Sequence variants of a nanobody designed against a Marinifilaceae 8-oxo-dGTP diphosphatase

The target was an 8-oxo-dGTP diphosphatase from Marinifilaceae, with the sequence: MKPIQVSAAIIRKGDFILVAQRNHHDDLGLKWEFPGGKIEANETDEECMVRELHEEFGIQSKVTGFLGESTHNYGSKIVCLKAFFVEHVSGEFQKRVHQNIKWVHVNELKDMDWAPADIKLVDLLLEYLQSSN

The starting binder was a nanobody (VHH) of 120 residues: DVQLVESGGGLVQAGGSLRLSCAASGFPVHSASMYWGRQAPGKGREWVSDISSNGGTTYYASSVKGRFTISRDNAKNTLYLQMNNLKPEDTALYYCVKADNLGKIYDDVWGQGTQVTVSS

Folding the sequences together gives this model.
């Protein structure tokens, strides 16, 4: 079973990170995740990341870097989340597909009820932030 | 193959009732996340109600709460929506939906839908 490639956004505002809550009617309902979506065959990873944020929030954005990836086996699917640093360029965040969105202080990220695939991304982000001091 | 077949729609006067059914097959229905959605003329798709796989927890859109009741019969692989006190704004194509969105992959499967038309 080949891992499905999925983009995930790390959007920072100072010491705060944008996180999104899955709808209660979704698989893994009400779990928290970094926003993103499936990378399609005819786009680059960066094109996907920008497209997904526009679709989900109505914002203009740009990718500024790559954090790392998390491969997780859900049983029915294997997913590879590719995490990108993203700068919010313009537009007001519209909540189009999520139950909630929230700016969470980096010190509180570990306390969130994360979707399993996103847990490794939280660890990678915290490690990155420690080493970049 | 995933199959979702809705039935029970029709034309009804305001204040009336209808019961929708969704016959589901091709997947482990008893463990699947399933919900009812609808699409009114000229509008986008809207979530209406969902129920946990074991039937113990239900959720409703604010516009239908107190009037609609979702239920499931896992032995019959069937999802139901009892709609009471129907209003003209409930007019829509009603869909049974199987969630399939692990890992931010939006592969949800929608049935063909059943039309509900509420006249004043």
């Amino acid at each position: 079973m080949k891992p499905i490639q999925v983009s995930a956004a790390i959007i920072r505002k100072g010491d705060f990170i944008l996180v999104a809550q899955r709808n209660h009617h979704d698989d893994l309902g009400l779990k928290w995740e970094f926003p993103g979506g499936k990378i399609e065959a005819n786009e680059t990873d960066e094109e996907c990341m920008v497209r997904e944020l526009h679709e989900e929030f109505g914002i203009q954005s740009k990718v500024t870097g790559f954090l790392g990836e998390s491969t997780h086996n859900y049983g029915s699917k294997i997913v590879c989340l590719k995490a990108f640093f993203v700068e919010h360029v313009s537009g007001e965040f519209q909540k189009r597909v999520h139950q909630n969105i929230k700016w969470v202080h980096v010190n509180e990220l570990k306390d969130m009820d994360w979707a399993p695939a996103d847990i490794k991304l939280v660890d990678l982000l915290l490690e990155y932030l420690q080493s970049s001091n | 193959d995933v199959q979702l077949v809705e039935s029970g729609g029709g034309l009804v006067q305001a204040g009336g009732s209808l019961r929708l059914s969704c016959a589901a097959s091709g997947f482990p229905v008893h463990s699947a996340s399933m919900y009812w959605g609808r699409q009114a003329p000229g509008k986008g798709r809207e979530w209406v109600s969902d129920i946990s796989s074991n039937g113990g927890t239900t959720y409703y859109a604010s516009s239908v709460k107190g009037r609609f009741t979702i239920s499931r019969d896992n032995a019959k692989n069937t999802l139901y929506l009892q709609m009471n006190n129907l209003k003209p704004e409930d007019t829509a194509l009603y869909y049974c939906v199987k969630a399939d969105n692990l890992g931010k992959i939006y592969d949800d499967v929608w049935g063909q839908g059943t039309q509900v038309t509420v006249s004043s």

The site included a target loop bearing H24, H25, D26 and D27, the neighboring R22 and L28, and a second loop bearing Y74 and K77. It extended over a strand surface where the hydrophobic I4, V6, V79 and L81 lay near the acidic E33 and the helix residue D118. In the starting model, binder Y35, W47, D50 and Y59 gathered around the target histidines, while CDR3 covered the rest of the site, with its K104 forming salt bridges to target E33 and D118.

Residues are numbered sequentially along each chain, not by an antibody convention. All structures and binding outcomes described here were computed, and none was measured. Each variant was compared with the parent sequence, meaning the best design up to that point.

S33N, in CDR1, was predicted to strengthen binding. The serine had only grazed target H25, D26 and D27, whereas the asparagine formed a hydrogen bond to D27. Its longer side chain probably brought a donor within reach of this acidic loop. S33N was carried forward.

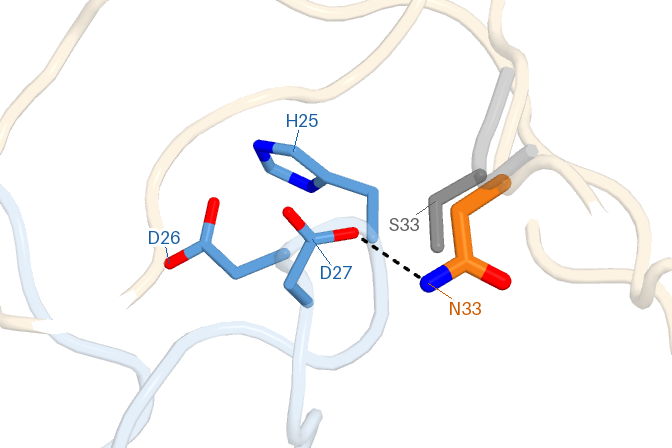
S33N is shown with target H25, D26 and D27, with the old side chain in gray, the new one in orange and target residues in blue. These views use one predicted model apiece and draw its polar contacts as dashes; the text counts only contacts that most of the models share.

With L102K, in CDR3, predicted affinity was much lower. The leucine had rested against target D27, L28 and Y74, and the lysine variant could not be placed reliably on the target. Although lysine might seem a good partner for D27, the result suggested that nonpolar contact with L28 and Y74 mattered more. The parent sequence was retained.

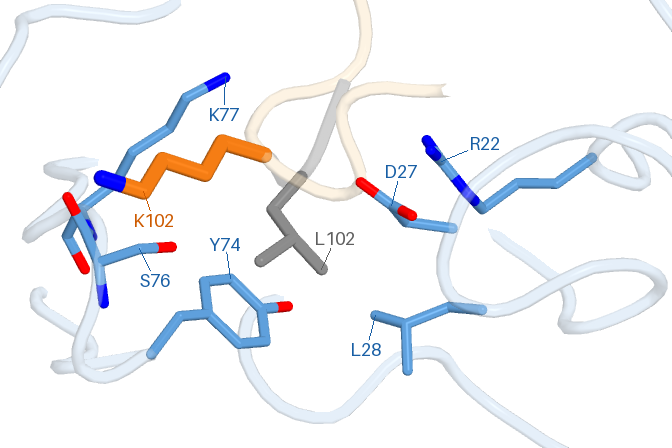
L102K is laid onto the earlier design's pose, beside target R22, D27, L28, Y74, S76 and K77.

Y59S/A99L was strongly disfavored by the calculation and was dropped. In the parent sequence, Y59 of CDR2 lay against target H24, and A99 of CDR3 made marginal contact with target H25 and D27. The variant yielded no dependable model of the complex. Loss of the aromatic ring, crowding by the leucine, or both could have been responsible.

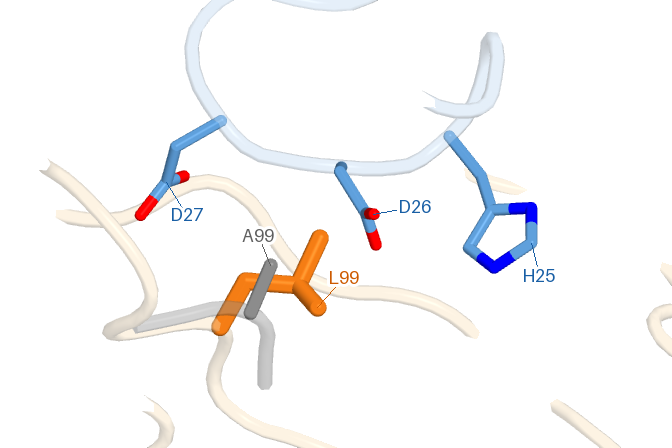
The A99L mutation is shown with target H25, D26 and D27.

The CDR2 pair D50Q/Y59T left predicted affinity essentially unchanged. Binder D50 had hydrogen-bonded to target H24; the glutamine bonded instead to the backbone of H25 and kept the packing against that residue. The threonine lost the tyrosine's steady contact with H24, while binder N101 gained contact with target D27. These gains and losses may have offset one another, and neither mutation was kept.

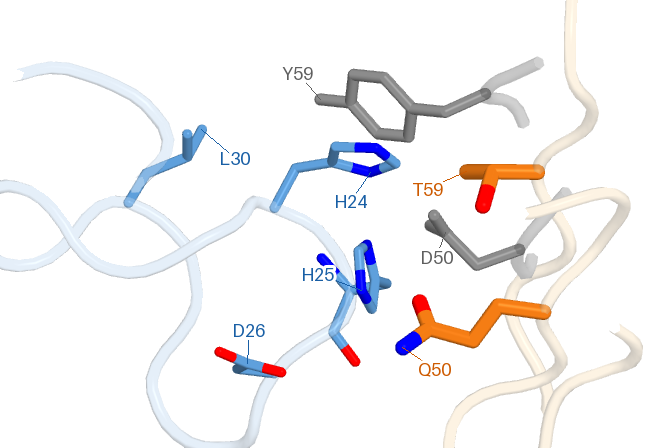
D50Q/Y59T is shown with target H24, H25, D26 and L30.

D107F, in CDR3, was predicted to weaken binding. The aspartate had formed a salt bridge with target K77, which the phenylalanine could only lean against. Elsewhere, binder L102 gained contact with K77, and the hydrogen bond from binder N33 moved from target D27 to the backbone of D26. Nonpolar contact with the lysine apparently did not make up for the lost charge pair, and D107 stayed.

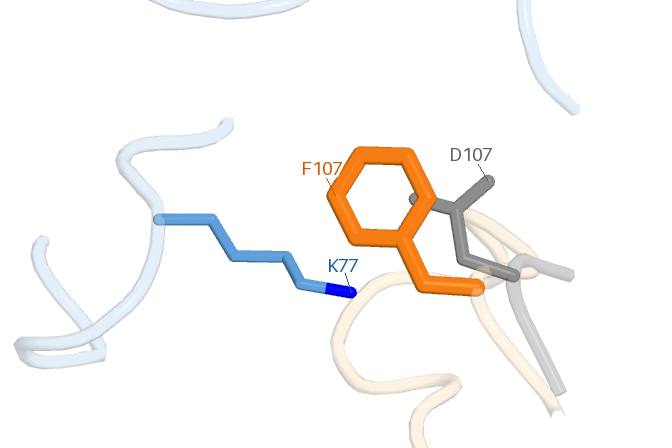
D107F is shown beside target K77.

Predicted affinity was far lower for I105F/D107E, also in CDR3. Binder I105 had nestled against target I4, V6, K38 and V79 and made a backbone hydrogen bond to K77, the salt-bridge partner of binder D107. No trustworthy binding geometry emerged for the variant, which was set aside. The rigid phenyl ring may have been too large for the strand surface, or the longer glutamate may have misplaced its charge; the two effects could not be separated.

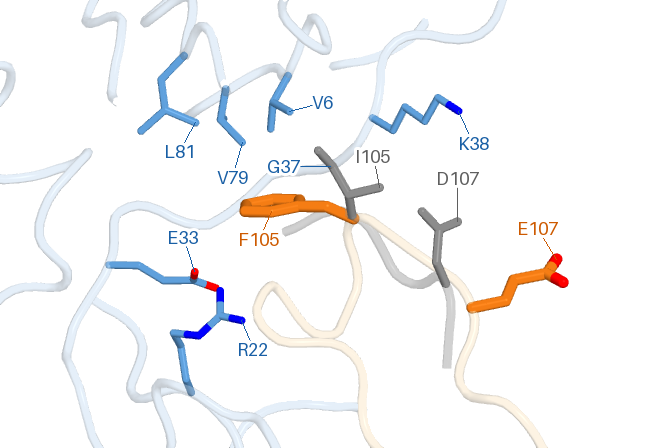
I105F/D107E is shown with target V6, R22, E33, G37, K38, V79 and L81.

I105V was favored by the calculation. The valine kept the contact with target I4 and the backbone hydrogen bond to K77, and it now lay against K77, but it no longer reached V6, K38 or V79. These contacts alone did not explain the gain, although a smaller branched side chain may have let CDR3 settle more comfortably. I105V joined S33N in the parent sequence.

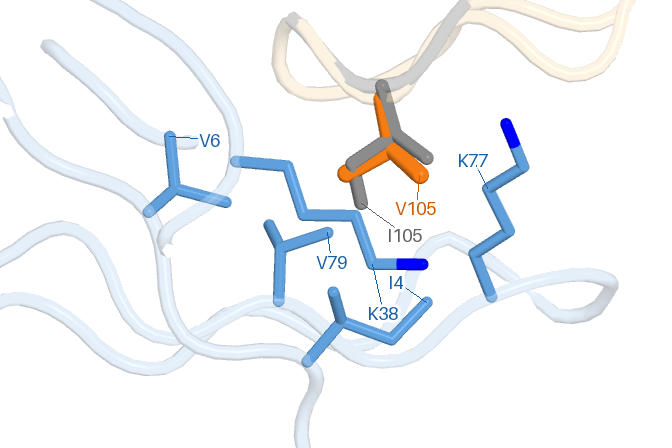
I105V is shown with target I4, V6, K38, K77 and V79.

A99D was predicted to be very harmful. The alanine had sat at the edge of target H25 and D27, and with aspartate there the complex could not be modelled with confidence. A larger, negatively charged group beside D27 plausibly brought both crowding and repulsion. The alanine was retained.

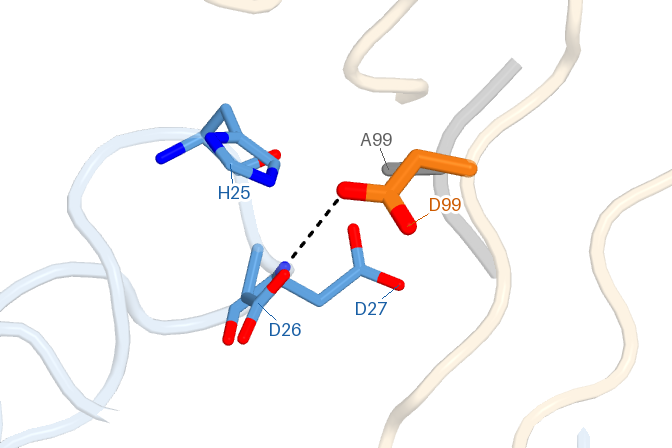
A99D is shown with target H25, D26 and D27.

The CDR3 variant N101S/G103P was predicted to weaken binding greatly and was not kept. The serine preserved the hydrogen bonds involving backbone atoms with target R22 and D27, but lost those from the asparagine side chain to R22 and D26. Binder G103 had only skimmed target V6, Y74, V79 and L81, whereas the proline pressed against Y74 and V79. Binder K104 also gained contact with target P35, and binder V105 lost its packing against K77. Either the missing hydrogen bonds or proline's restriction of the backbone could have explained the result, and this variant alone did not distinguish them.

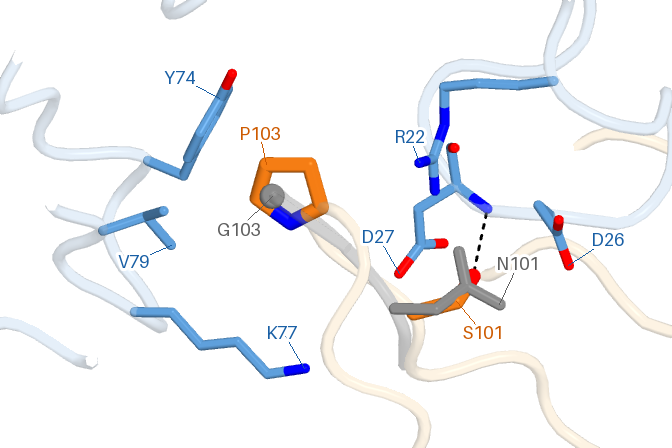
N101S/G103P is shown with target R22, D26, D27, Y74, K77 and V79.

Y35R, in CDR1, gave a much lower predicted affinity. The tyrosine had lain against target H25, and the arginine variant had no well-defined placement. Despite the acidic target residues nearby, a flexible cation seemed a poor substitute for an aromatic ring next to the histidine. The parent sequence was unchanged.

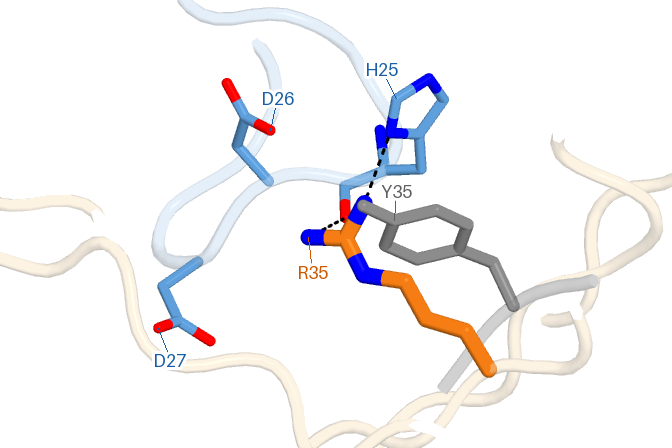
Y35R is shown with target H25, D26 and D27.

The calculation strongly disfavored N33S/A99G, which was also discarded. In the parent sequence at this stage, binder N33 hydrogen-bonded to the backbone of target D26, and binder A99 lightly touched H25 and D27. The variant produced no reliable complex. Restoring serine undid an earlier favored mutation, and glycine may have loosened the base of CDR3, but the share of each was unknown.

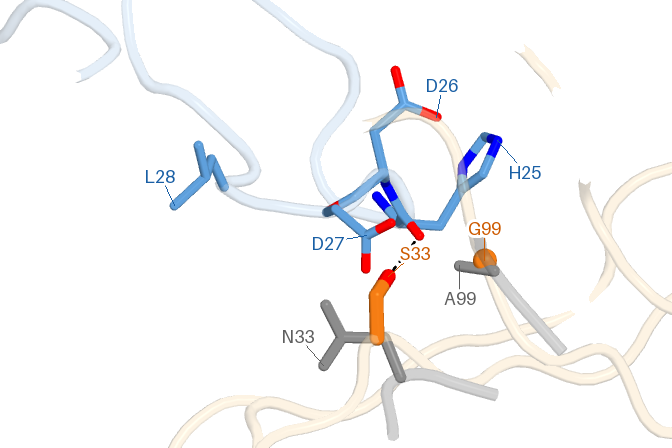
N33S/A99G is shown with target H25, D26, D27 and L28.

N101S alone was predicted to be harmless, but offered no clear gain and was not adopted. Here the serine retained the hydrogen bonds to target R22 and D27 and the packing against D26, losing only the hydrogen bond to D26. Binder Y106 also came into contact with D26. Since serine was tolerated in the same parent sequence, the large penalty for N101S/G103P probably came from the proline, alone or in combination with the serine.

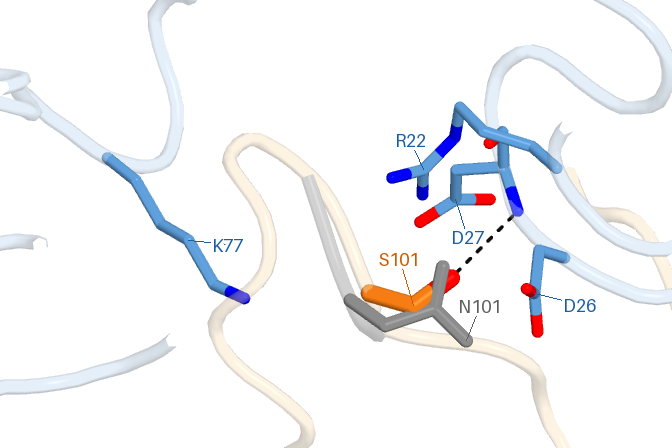
N101S is shown with target R22, D26, D27 and K77.

For A99Y, predicted affinity was far lower. The tyrosine made fuller contact with target H25 than the alanine had, but binder Y35 lost its own contact with H25 and binder D50 lost its hydrogen bond to H24. Packing against target K77 also shifted from binder V105 to L102. The large ring appeared to gain its place by disturbing its neighbors, in keeping with limited room at this position. A99 again stayed.

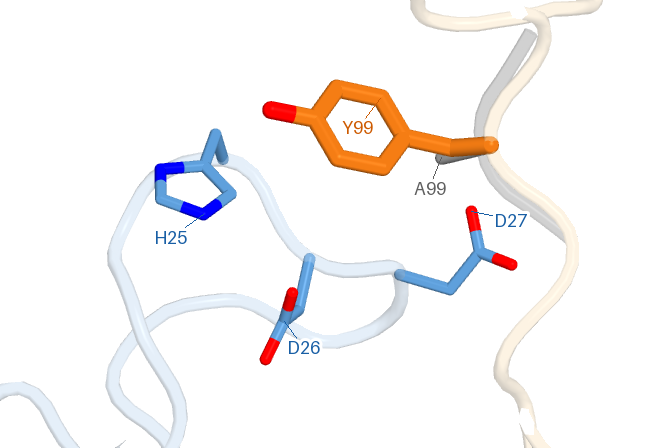
A99Y is shown with target H25, D26 and D27.

S52T/N54E, in CDR2, was predicted to be helpful. Neither original residue had touched the target consistently; afterward, T52 just reached target H24 and E54 still made no steady contact. In CDR3, N101 gained packing against target D27 and L102 gained a backbone hydrogen bond to it. The benefit may therefore have been indirect, through a small change in how the binder sat, and it could not be assigned to either mutation. Both were carried forward.

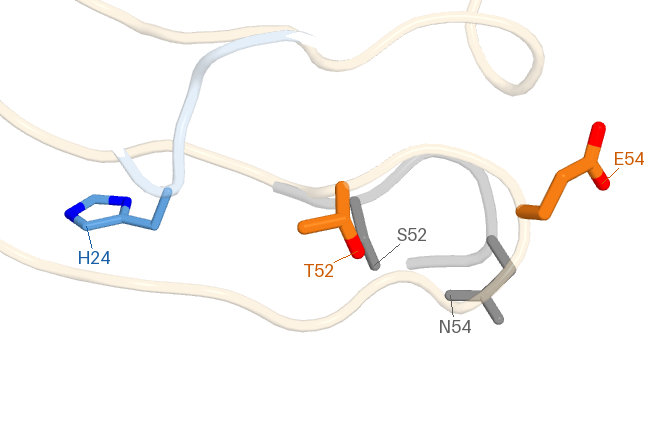
S52T/N54E is shown with target H24.

Y59S on its own was predicted to weaken binding and was rejected. The tyrosine had rested against target H24, which the short serine scarcely reached. The ring therefore seemed to supply useful contact. It was not indispensable, since threonine had been tolerated here alongside D50Q, possibly through compensation by the glutamine.

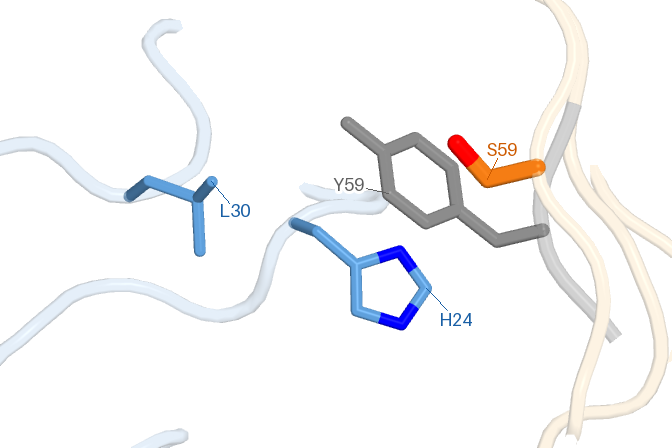
Y59S is shown with target H24 and L30.

The best design overall carried S33N/S52T/N54E/I105V. Its predicted affinity was much higher than that of the starting nanobody, and its interface was modelled with confidence.

Its sequence was: DVQLVESGGGLVQAGGSLRLSCAASGFPVHSANMYWGRQAPGKGREWVSDITSEGGTTYYASSVKGRFTISRDNAKNTLYLQMNNLKPEDTALYYCVKADNLGKVYDDVWGQGTQVTVSS

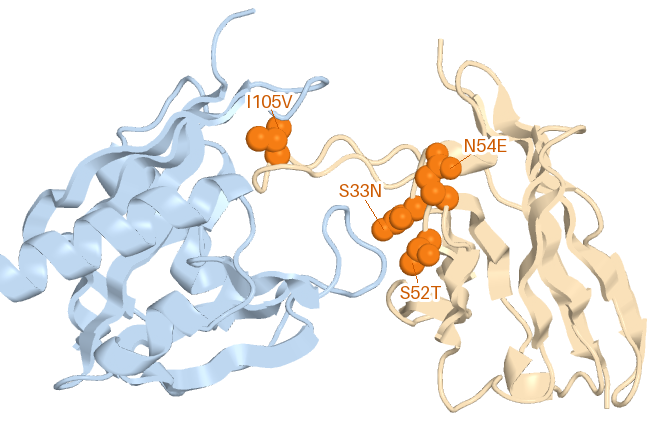
The whole final complex is shown with the target in pale blue, the binder in pale orange and the side chains that differ from the start as orange spheres.

Taken together, the predictions favored a binder that surrounded target H24 and H25 with aromatic side chains at positions 35, 47 and 59 and a hydrogen-bonding residue at 50. Along target R22, D26 and D27 they favored neutral polar groups, namely asparagine at binder position 33 and asparagine or serine at 101. Aliphatic residues suited the more hydrophobic parts of the site, with leucine at 102 and valine preferred to isoleucine at 105. Charges paired binder D100 and D107 with target K77, and binder K104 with target E33 and D118, although the roles of W47, D100 and K104 rested on modelled contacts alone. Binder T52 and E54 were favored as a pair at the rim.

The calculation disfavored positive charge at binder positions 35 and 102, serine at 59, phenylalanine in place of the acid at 107, and bulk or negative charge at 99. Paired mutations also cast doubt on glycine at 99, proline at 103 and phenylalanine at 105. Although binder A99 and G103 hardly touched the target, the predictions favored leaving both small residues in place.